The target is a DUF3107 domain-containing protein from Actinomycetes, or possibly one domain of it, and the binder is an antibody Fv.

Target sequence: MEVKIGVLHTGREITIESEAAPEEVERAVSDSVASGSPLRLVDAKGTVFLVPAAVVGYVEIGSARKGGVGFGNL

Starting heavy and light chains: VH: EVKLDETGGGLVQPGRPMKLSCVASGFTFSESVMNWVRQSPEKGLEWVAQINSKSDNYETYYSDSVKGRFTISRDDSKSSVYLQMNNLRVEDMGIYYCTGFEGVYQYWGQGTSVTVSS VL: DVVMTQTPLSLPVSLGDQASISCRSSQSYKKYIIKFDIRWYLQKPGQSPKVLIYKVSNRESGVPDRFSGSGSGTDFTLKISRVEAEDLGVYFCSQEFRHIMTFGGGTKLEIK

In silico complex, binder last:
């Protein structure tokens, strides 16, 4: 799935092709907010992205539909 | 001290143009992202347009309500941002604020009043 | 566009009371968006909005510590621990997503 990170008050947006479940991405975001540590995400190729918490404006998780239909998490 | 000073408002008939100006001081204007936000009793605070810094190629963005009619521009040598408003409508009336971001910090001007009336 | 739903619309208080104002951001059913650039403003009559809180919980310079912001995901709160007369006015929240700013409808903090 695609994860997009908006950098505060710039034209820049970071796009990451992640194989993590949406819930894992939400947890990584929550951990970054709670600790002040960089947001750490890993793409499908194993590349690690570290985005300083201070500059994160938003995170968009590409898949919003799941669970409600009961078809694998899928 | 940071200042944003809007000018150019006033009374205008529907269908006519008006140009607003905003002069900034007290921060690094060339690195800022500048916006116009308007306020009316009916719609509250409503974002109008944005212009990015030079490092983001002065990219511009507009609300759907003003696309094709309004143009935001800037002149970094004068620390100024402008809003050219064409074909004004009654629903465009309100107080227009110049507001900008220097990193996480946001600054607001005092506003300039735009009245659209026949 | 991301809609900011602000409640309550009017908040009558006595001086010294605690006040709490809520903003909720909308979500696309196809995408989940987590907001971090939530701002809170106070606007007094005849004045422009004054920034109180940026990035959810950071107080702007000169803002008293009786103001605090909190929240995560889509739900955000501004609290005033002991309301003073200078705190009266209209409070707004805001967010920015892909260059588009949207604002809450406002909460008028007023004396009972």
């Amino acid at each position: 799935m695609e994860v997009k990170i908006g950098v505060l008050h710039t034209g820049r947006e970071i796009t990451i092709e992640s194989e993590a479940a949406p819930e894992e991405v939400e947890r990584a975001v929550s951990d970054s907010v709670a600790s002040g540590s960089p947001l750490r995400l890993v793409d499908a190729k194993g590349t690690v992205f570290l985005v300083p918490a201070a500059v994160v404006g938003y995170v968009e998780i590409g898949s919003a539909r799941k669970g409600g239909v009961g078809f694998g998490n899928l | 001290e940071v200042k944003l000073d809007e000018t150019g408002g006033g009374l205008v008939q529907p269908g006519r143009p008006m140009k607003l100006s905003c002069v900034a001081s007290g921060f690094t204007f060339s690195e800022s992202v500048m916006n116009w936000v308007r306020q009316s009793p009916e719609k509250g605070l409503e974002w109008v347009a944005q212009i990015n810094s030079k490092s983001d190629n002065y990219e511009t963005y507009y609300s759907d309500s003003v696309k094709g009619r309004f143009t935001i521009s800037r002149d970094d040598s004068k620390s100024s941002v402008y809003l050219q408003m064409n074909n004004l409508r009654v629903e465009d009336m309100g107080i227009y604020y110049c507001t900008g971001f220097e990193g996480v910090y946001q600054y607001w001007g005092q506003g300039t009043s735009v009245t659209v009336s026949s | 566009d991301v809609v900011m739903t602000q409640t309550p619309l009017s908040l009558p208080v006595s001086l010294g009371d605690q006040a709490s104002i809520s903003c909720r951001s909308s979500q696309s059913y196809k995408k989940y968006i987590i907001k971090f650039d939530i701002r809170w403003y106070l606007q007094k009559p005849g004045q422009s909005p004054k920034v109180l809180i940026y990035k959810v919980s950071n107080r702007e310079s000169g803002v008293p510590d009786r103001f605090s912001g909190s929240g995560s995901g889509t739900d955000f709160t501004l609290k005033i621990s002991r309301v003073e007369a200078e705190d009266l006015g209209v409070y707004f929240c805001s967010q920015e997503f892909r260059h588009i700013m949207t604002f809450g409808g406002g909460t008028k903090l007023e004396i009972k």

The site includes a target strand from Gly57 to Ile61, a helix bearing Glu26, Val29 and Val33, and a loop from Leu8 to Arg12. Numbering runs sequentially along each chain, with no antibody scheme. All structures and binding effects here are computed estimates, untested by experiment. Each step mutates the parent, the best design so far.

I'm tempted to drop light R98K from the panel. Would that mean missing a better binder? The starting design has no reliable pose, so the contacts of light Arg98, in CDR-L3, are unknown. No, predicted binding is about the same, and the parent stays. Lysine forms salt bridges with target Glu13 and Glu60 but lies near the like-charged target Lys4.

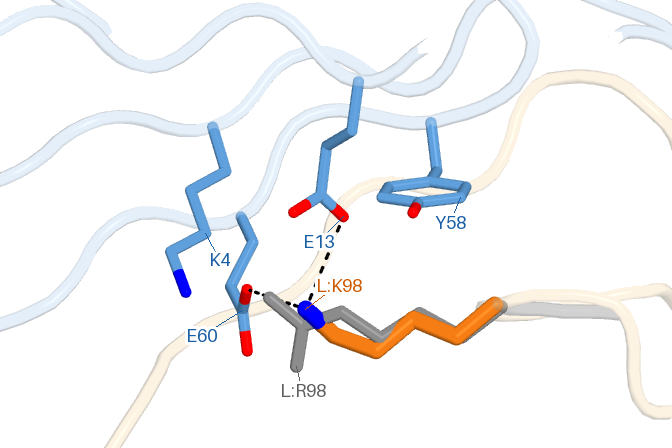
Light R98K with target Lys4, Glu13, Tyr58 and Glu60, showing the old side chain in gray, the new in orange and the target in blue. These views use one predicted model apiece and draw its polar contacts as dashes; a bond that most other predictions lack is treated as absent in the text.

What does heavy G103N with light K55D/R98K do to the strength of the complex? These positions, in CDR-H3, L2 and L3, have no known contacts yet. The modeled complex weakens. No dependable pose emerges to explain why, though R98K alone was neutral, which casts suspicion on the other two.

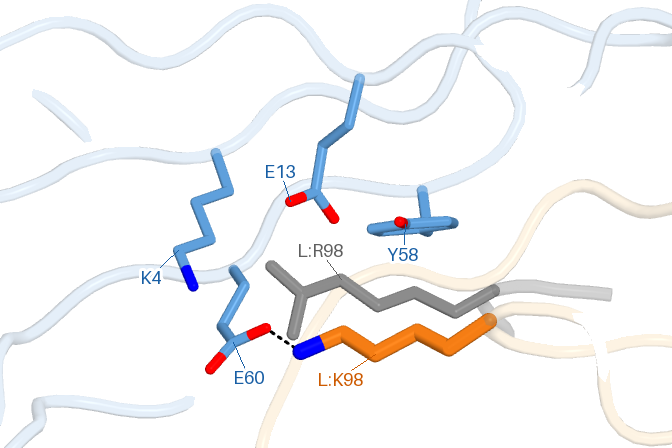
Light R98K with target Lys4, Glu13, Tyr58 and Glu60.

How does light F97L alter the way the binder recognizes the target? Light Phe97, in CDR-L3, cannot yet be placed against it. Predicted recognition is essentially unchanged. Leucine rests against target Tyr58, but the mutation is not kept.

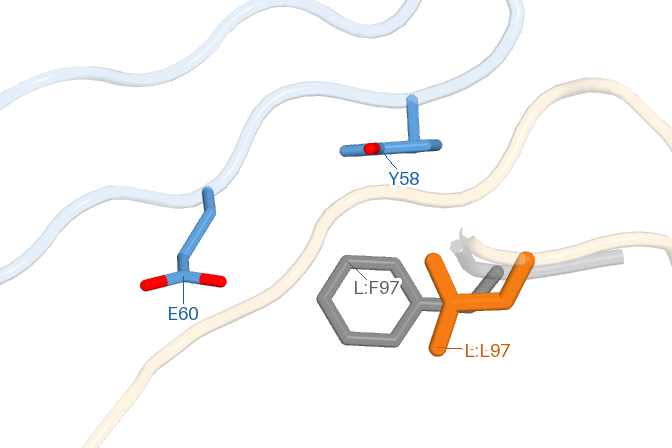
Light F97L with target Tyr58 and Glu60.

Would skipping light I33T/D37S/K55D cost us a better binder? The old residues, in CDR-L1 and L2, likewise have no established partners. No, predicted binding declines. The pose remains uncertain, so contacts offer no explanation.

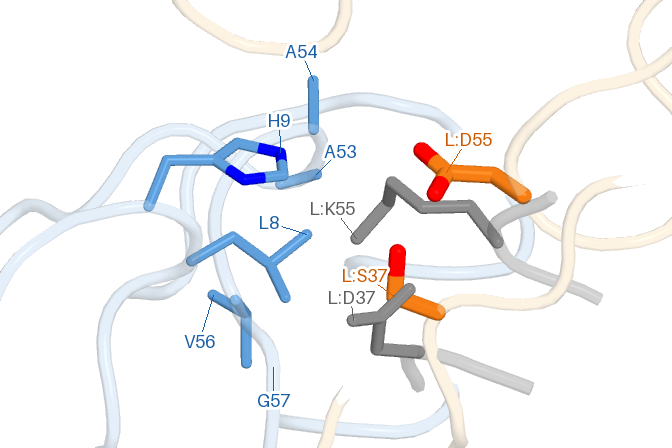
Light K55D and D37S with target Leu8, His9, Ala53, Ala54, Val56 and Gly57.

What does light F36L do to the complex? Light Phe36, in CDR-L1, has no defined contacts either. It greatly strengthens the modeled complex, and this design becomes the parent. Leucine nestles against target Val29, Val33, Val56 and Gly57, while its backbone hydrogen-bonds to that of Gly57. This small hydrophobic patch probably accommodates a branched aliphatic side chain more easily than a broad, rigid ring.

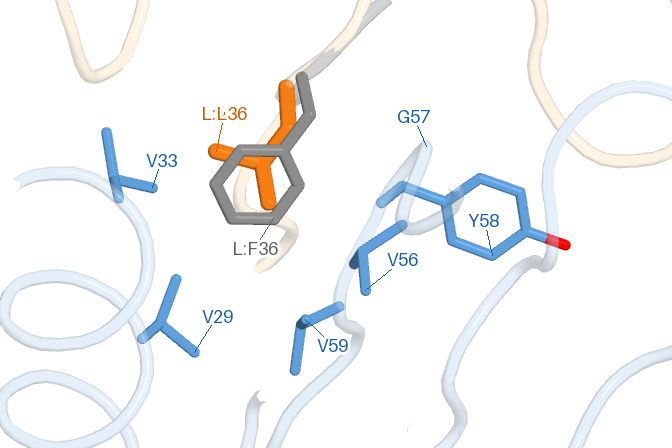
Light F36L with target Val29, Val33 and Val56 through Val59.

How does light K35T/R98Y affect recognition? Light Lys35 only grazes target Gly57 and Tyr58, while light Arg98 forms salt bridges with target Glu13 and Glu60, near Lys4. Predicted recognition worsens sharply. Threonine stays just as peripheral, and tyrosine lies against target Glu13 and Tyr58 and hydrogen-bonds to Glu60. Heavy Asp56 also loses its hydrogen bond to the target Gly11 backbone. Giving up charge pairing is a plausible cause, though either mutation could be responsible.

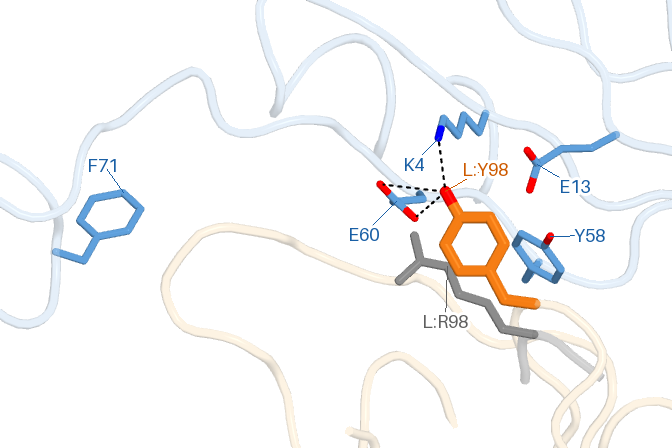
Light R98Y with target Lys4, Glu13, Tyr58 and Glu60.

Suppose I leave out heavy N57K with light K31M. Do I miss a better binder? Heavy Asn57 has no lasting target contact, whereas light Lys31 lies along target Glu60 and forms a salt bridge with it. No, predicted binding falls. The new heavy lysine finds no steady partner, and methionine keeps the packing without the charge. The missing salt bridge is the likelier explanation.

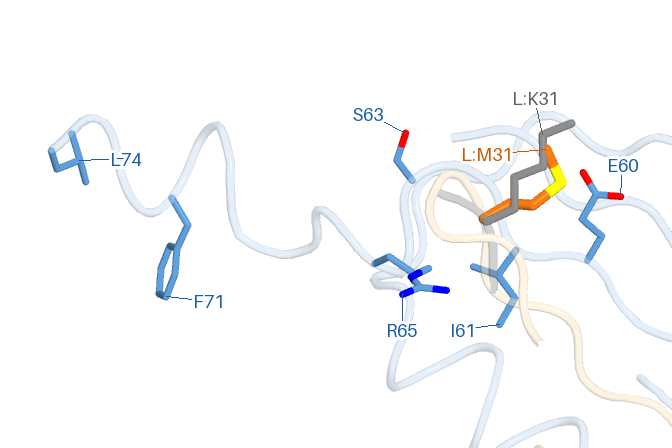
Light K31M with target Glu60, Ile61, Ser63 and Arg65.

What does light Y32L/K35N do to the strength of the complex? Light Tyr32 hydrogen-bonds to target Glu26, leans on Glu26 and Ile61, and pairs backbones with Ile61; light Lys35 brushes the target strand. The modeled complex becomes much weaker. Leucine touches target Glu60 and Ile61 but makes neither hydrogen bond, asparagine only skims Gly57, and light Ile33 loses its packing with target Glu60. Position 32 may need a polar partner for Glu26, although K35N could share the blame.

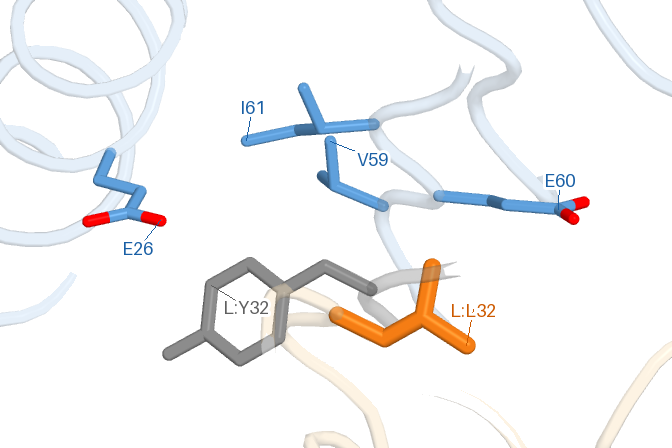
Light Y32L with target Glu26, Val59, Glu60 and Ile61.

How does heavy G103A with light Y32D alter recognition? Heavy Gly103 hardly reaches target His9, and light Tyr32 engages target Glu26 and Ile61. Predicted recognition worsens. Alanine remains marginal, and aspartate keeps only the backbone bond to Ile61. An acid is probably a poor neighbor for Glu26, since their charges repel.

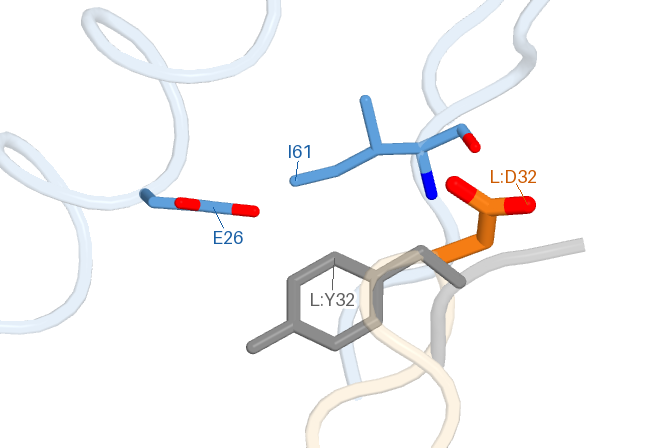
Light Y32D with target Glu26 and Ile61.

Would dropping heavy V33A with light K55Y/R98L mean missing a better binder? Heavy Val33 touches target His9. Light Lys55 rests on target Leu8 and hydrogen-bonds to the Ala53 and Val56 backbones, and light Arg98 pairs with target Glu13 and Glu60. No, predicted binding drops steeply. The model no longer settles on a pose, perhaps because both positive charges are gone, but the three mutations cannot be separated.

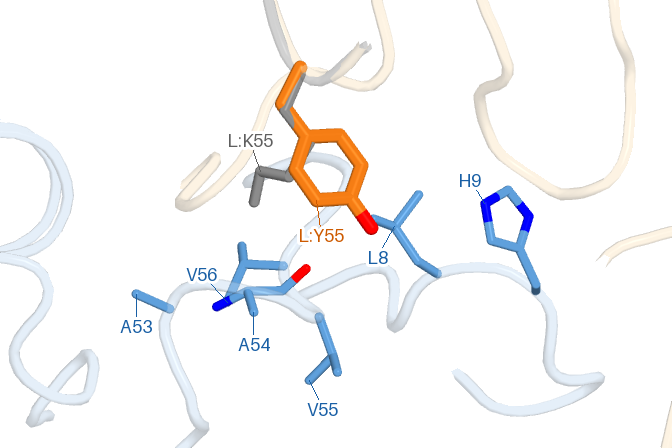
Light K55Y laid onto the parent's pose, with target Leu8, His9 and Ala53 through Val56.

What happens to the complex with heavy N52E and light L36T? Heavy Asn52 hydrogen-bonds to the target Gly11 backbone, and light Leu36 occupies the target's valine patch. The modeled complex weakens greatly and has no trustworthy pose. Threonine may be too short and polar for the patch, and glutamate cannot donate a hydrogen bond as asparagine can. Either could matter.

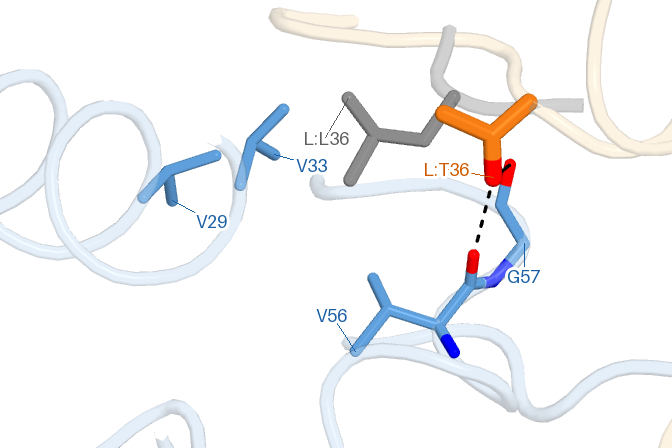
Light L36T with target Val29, Val33, Val56 and Gly57.

How does light F97Y/R98K change recognition? Light Phe97 sits against target Tyr58, and light Arg98 bridges target Glu13 and Glu60. Predicted recognition improves, and both mutations pass into the new parent. Tyrosine keeps the ring contact and adds a hydrogen bond to Glu60. Lysine keeps the salt bridges and, in this model, avoids target Lys4. The added hydroxyl is an appealing explanation, since R98K was neutral earlier, but that was in a different parent and F97Y is never tried alone.

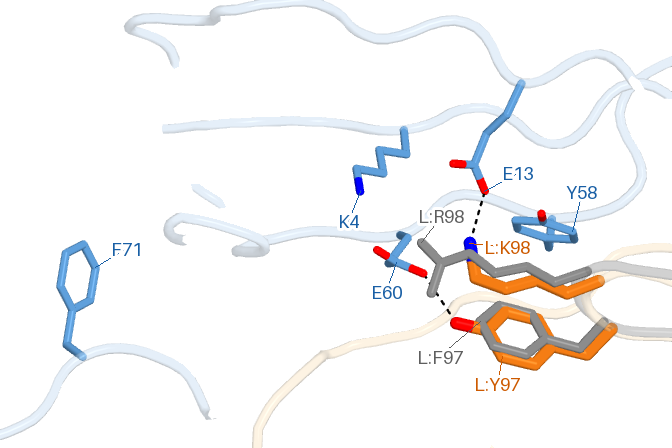
Light R98K and F97Y with target Lys4, Glu13, Tyr58 and Glu60.

I'm tempted to drop light K35I, at a lysine that only skims target Gly57 and Tyr58. Would I miss a better binder? No, predicted binding declines. Isoleucine touches them just as faintly. Light Lys98 gains contact with target Tyr58, but light Leu36 loses target Val29. Position 35's own contacts don't explain the result; the lysine may support the loop's shape or its overall charge.

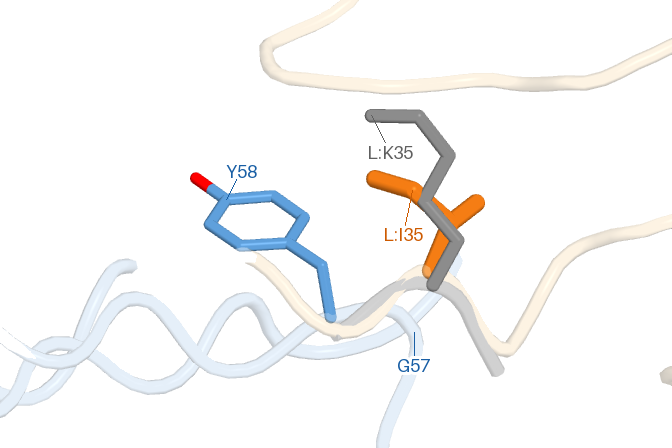
Light K35I with target Gly57 and Tyr58.

What does heavy D56Y/F101W with light Y97N do to the strength of the complex? Heavy Asp56 touches target Gly11 and hydrogen-bonds to its backbone, heavy Phe101 rests on target His9, and light Tyr97 engages target Tyr58 and Glu60. The modeled complex weakens. The new tyrosine meets target Thr10 and Arg12, tryptophan stays on His9, and asparagine hydrogen-bonds to Tyr58 but misses Glu60. Heavy Glu59 gains a salt bridge with target Arg12, while light Lys98 loses its own. The gains apparently fail to offset the losses around target Glu13 and Glu60.

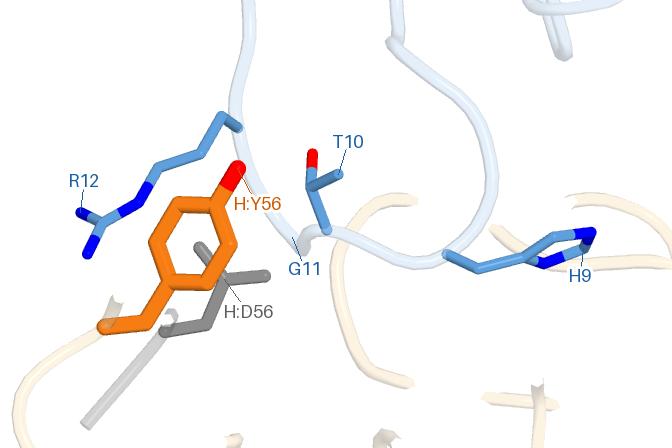
Heavy D56Y with target His9, Thr10, Gly11 and Arg12.

How does light Y32K/I33V/H99T alter recognition? Light Tyr32 engages target Glu26 and Ile61, light Ile33 grazes target Tyr58 through Glu60, and light His99 lies against target Gly11. Predicted recognition improves, and all three are carried forward. Lysine forms a salt bridge with Glu26 and keeps the Ile61 backbone bond, valine settles onto Tyr58 and Glu60, and threonine scarcely meets the target loop. Some contacts disappear, including heavy Asp56's bond to target Gly11. Charge pairing would fit the poorer results with leucine and aspartate at 32, though no mutation here is isolated.

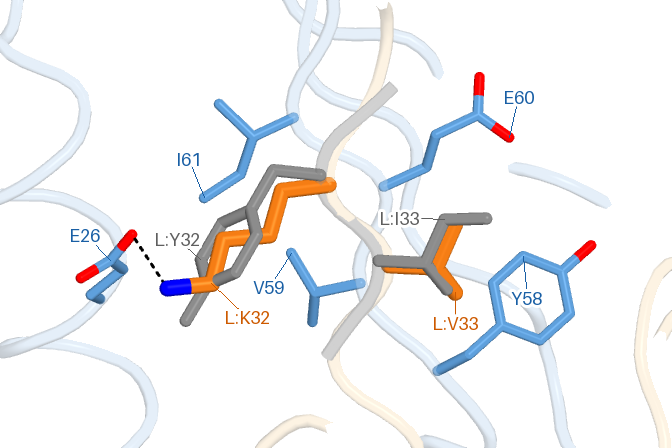
Light Y32K and I33V with target Glu26 and Tyr58 through Ile61.

Would leaving out light I34V cost us a better binder? Light Ile34 packs against target Glu26 and Val29 and pairs backbones with Val59. No, predicted binding declines. Valine keeps the backbone bond but loses the packing, and a new hydrogen bond from light Glu96 to the target His9 backbone does not compensate. One carbon shorter, valine probably cannot reach the helix.

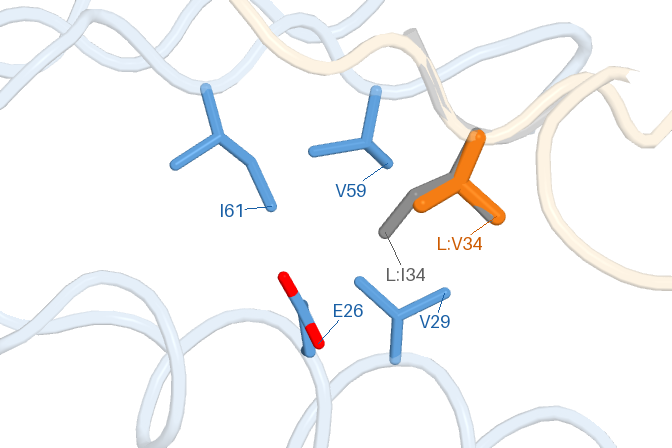
Light I34V with target Glu26, Val29, Val59 and Ile61.

What does light D37E/R39L do to the complex? Both old residues hydrogen-bond to target His9, and light Asp37 also touches target Leu8 and pairs backbones with Gly57. Nothing notable happens to predicted strength, so the parent stays. Both His9 bonds vanish, while glutamate keeps the Leu8 and Gly57 contacts. New bonds from heavy Tyr61 and light Glu96 to the target loop's backbone may make up the difference.

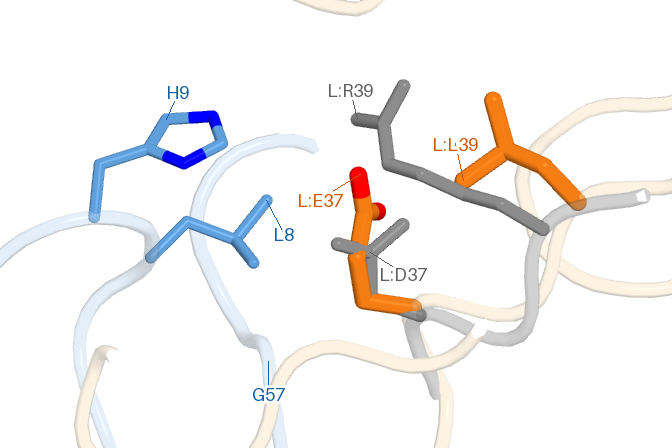
Light D37E and R39L with target Leu8, His9 and Gly57.

The best design overall carries light Y32K/I33V/F36L/F97Y/R98K/H99T and an unchanged heavy chain. It has a confidently modeled interface and is predicted to bind far better than the start.

Final sequences: VH: EVKLDETGGGLVQPGRPMKLSCVASGFTFSESVMNWVRQSPEKGLEWVAQINSKSDNYETYYSDSVKGRFTISRDDSKSSVYLQMNNLRVEDMGIYYCTGFEGVYQYWGQGTSVTVSS VL: DVVMTQTPLSLPVSLGDQASISCRSSQSYKKKVIKLDIRWYLQKPGQSPKVLIYKVSNRESGVPDRFSGSGSGTDFTLKISRVEAEDLGVYFCSQEYKTIMTFGGGTKLEIK

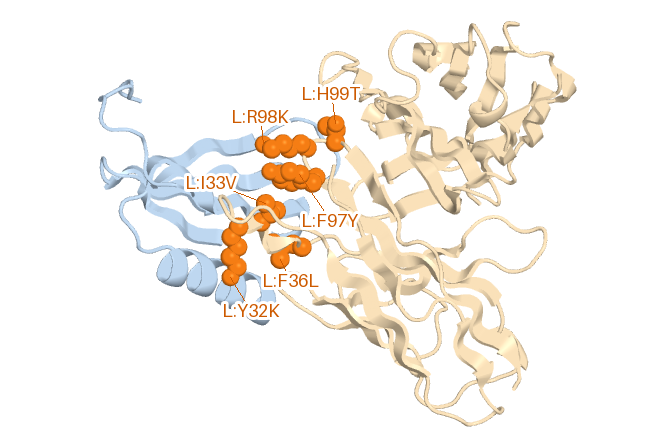
The final complex, with the target pale blue, the binder pale orange and the side chains that differ from the start as orange spheres.

For this target, the predictions favor a CDR-L1 that runs along the strand, with light 32, 34, 36 and 37 pairing backbones with target Ile61, Val59 and Gly57. The clearest side-chain preferences are aliphatic: leucine at light 36 for the valine patch and isoleucine at light 34 to reach the helix.

Less directly, they favor positive charges facing the target's glutamates, with light Lys32 at Glu26, light Lys31 at Glu60, and light Lys98 at Glu13 and Glu60, despite nearby target Lys4. Light Tyr97 suits target Tyr58 and Glu60, and light Lys55 supplies hydrogen bonds to the target backbone. The heavy chain contributes Phe101 against target His9 and Asp56 paired with target Arg12, while the bonds from light 37 and 39 to His9 seem replaceable.

The models discourage removing those positive charges, placing an acid beside target Glu26, shortening light Ile34, putting a ring or a small polar residue at light 36, and replacing light Lys35 just because it makes little contact.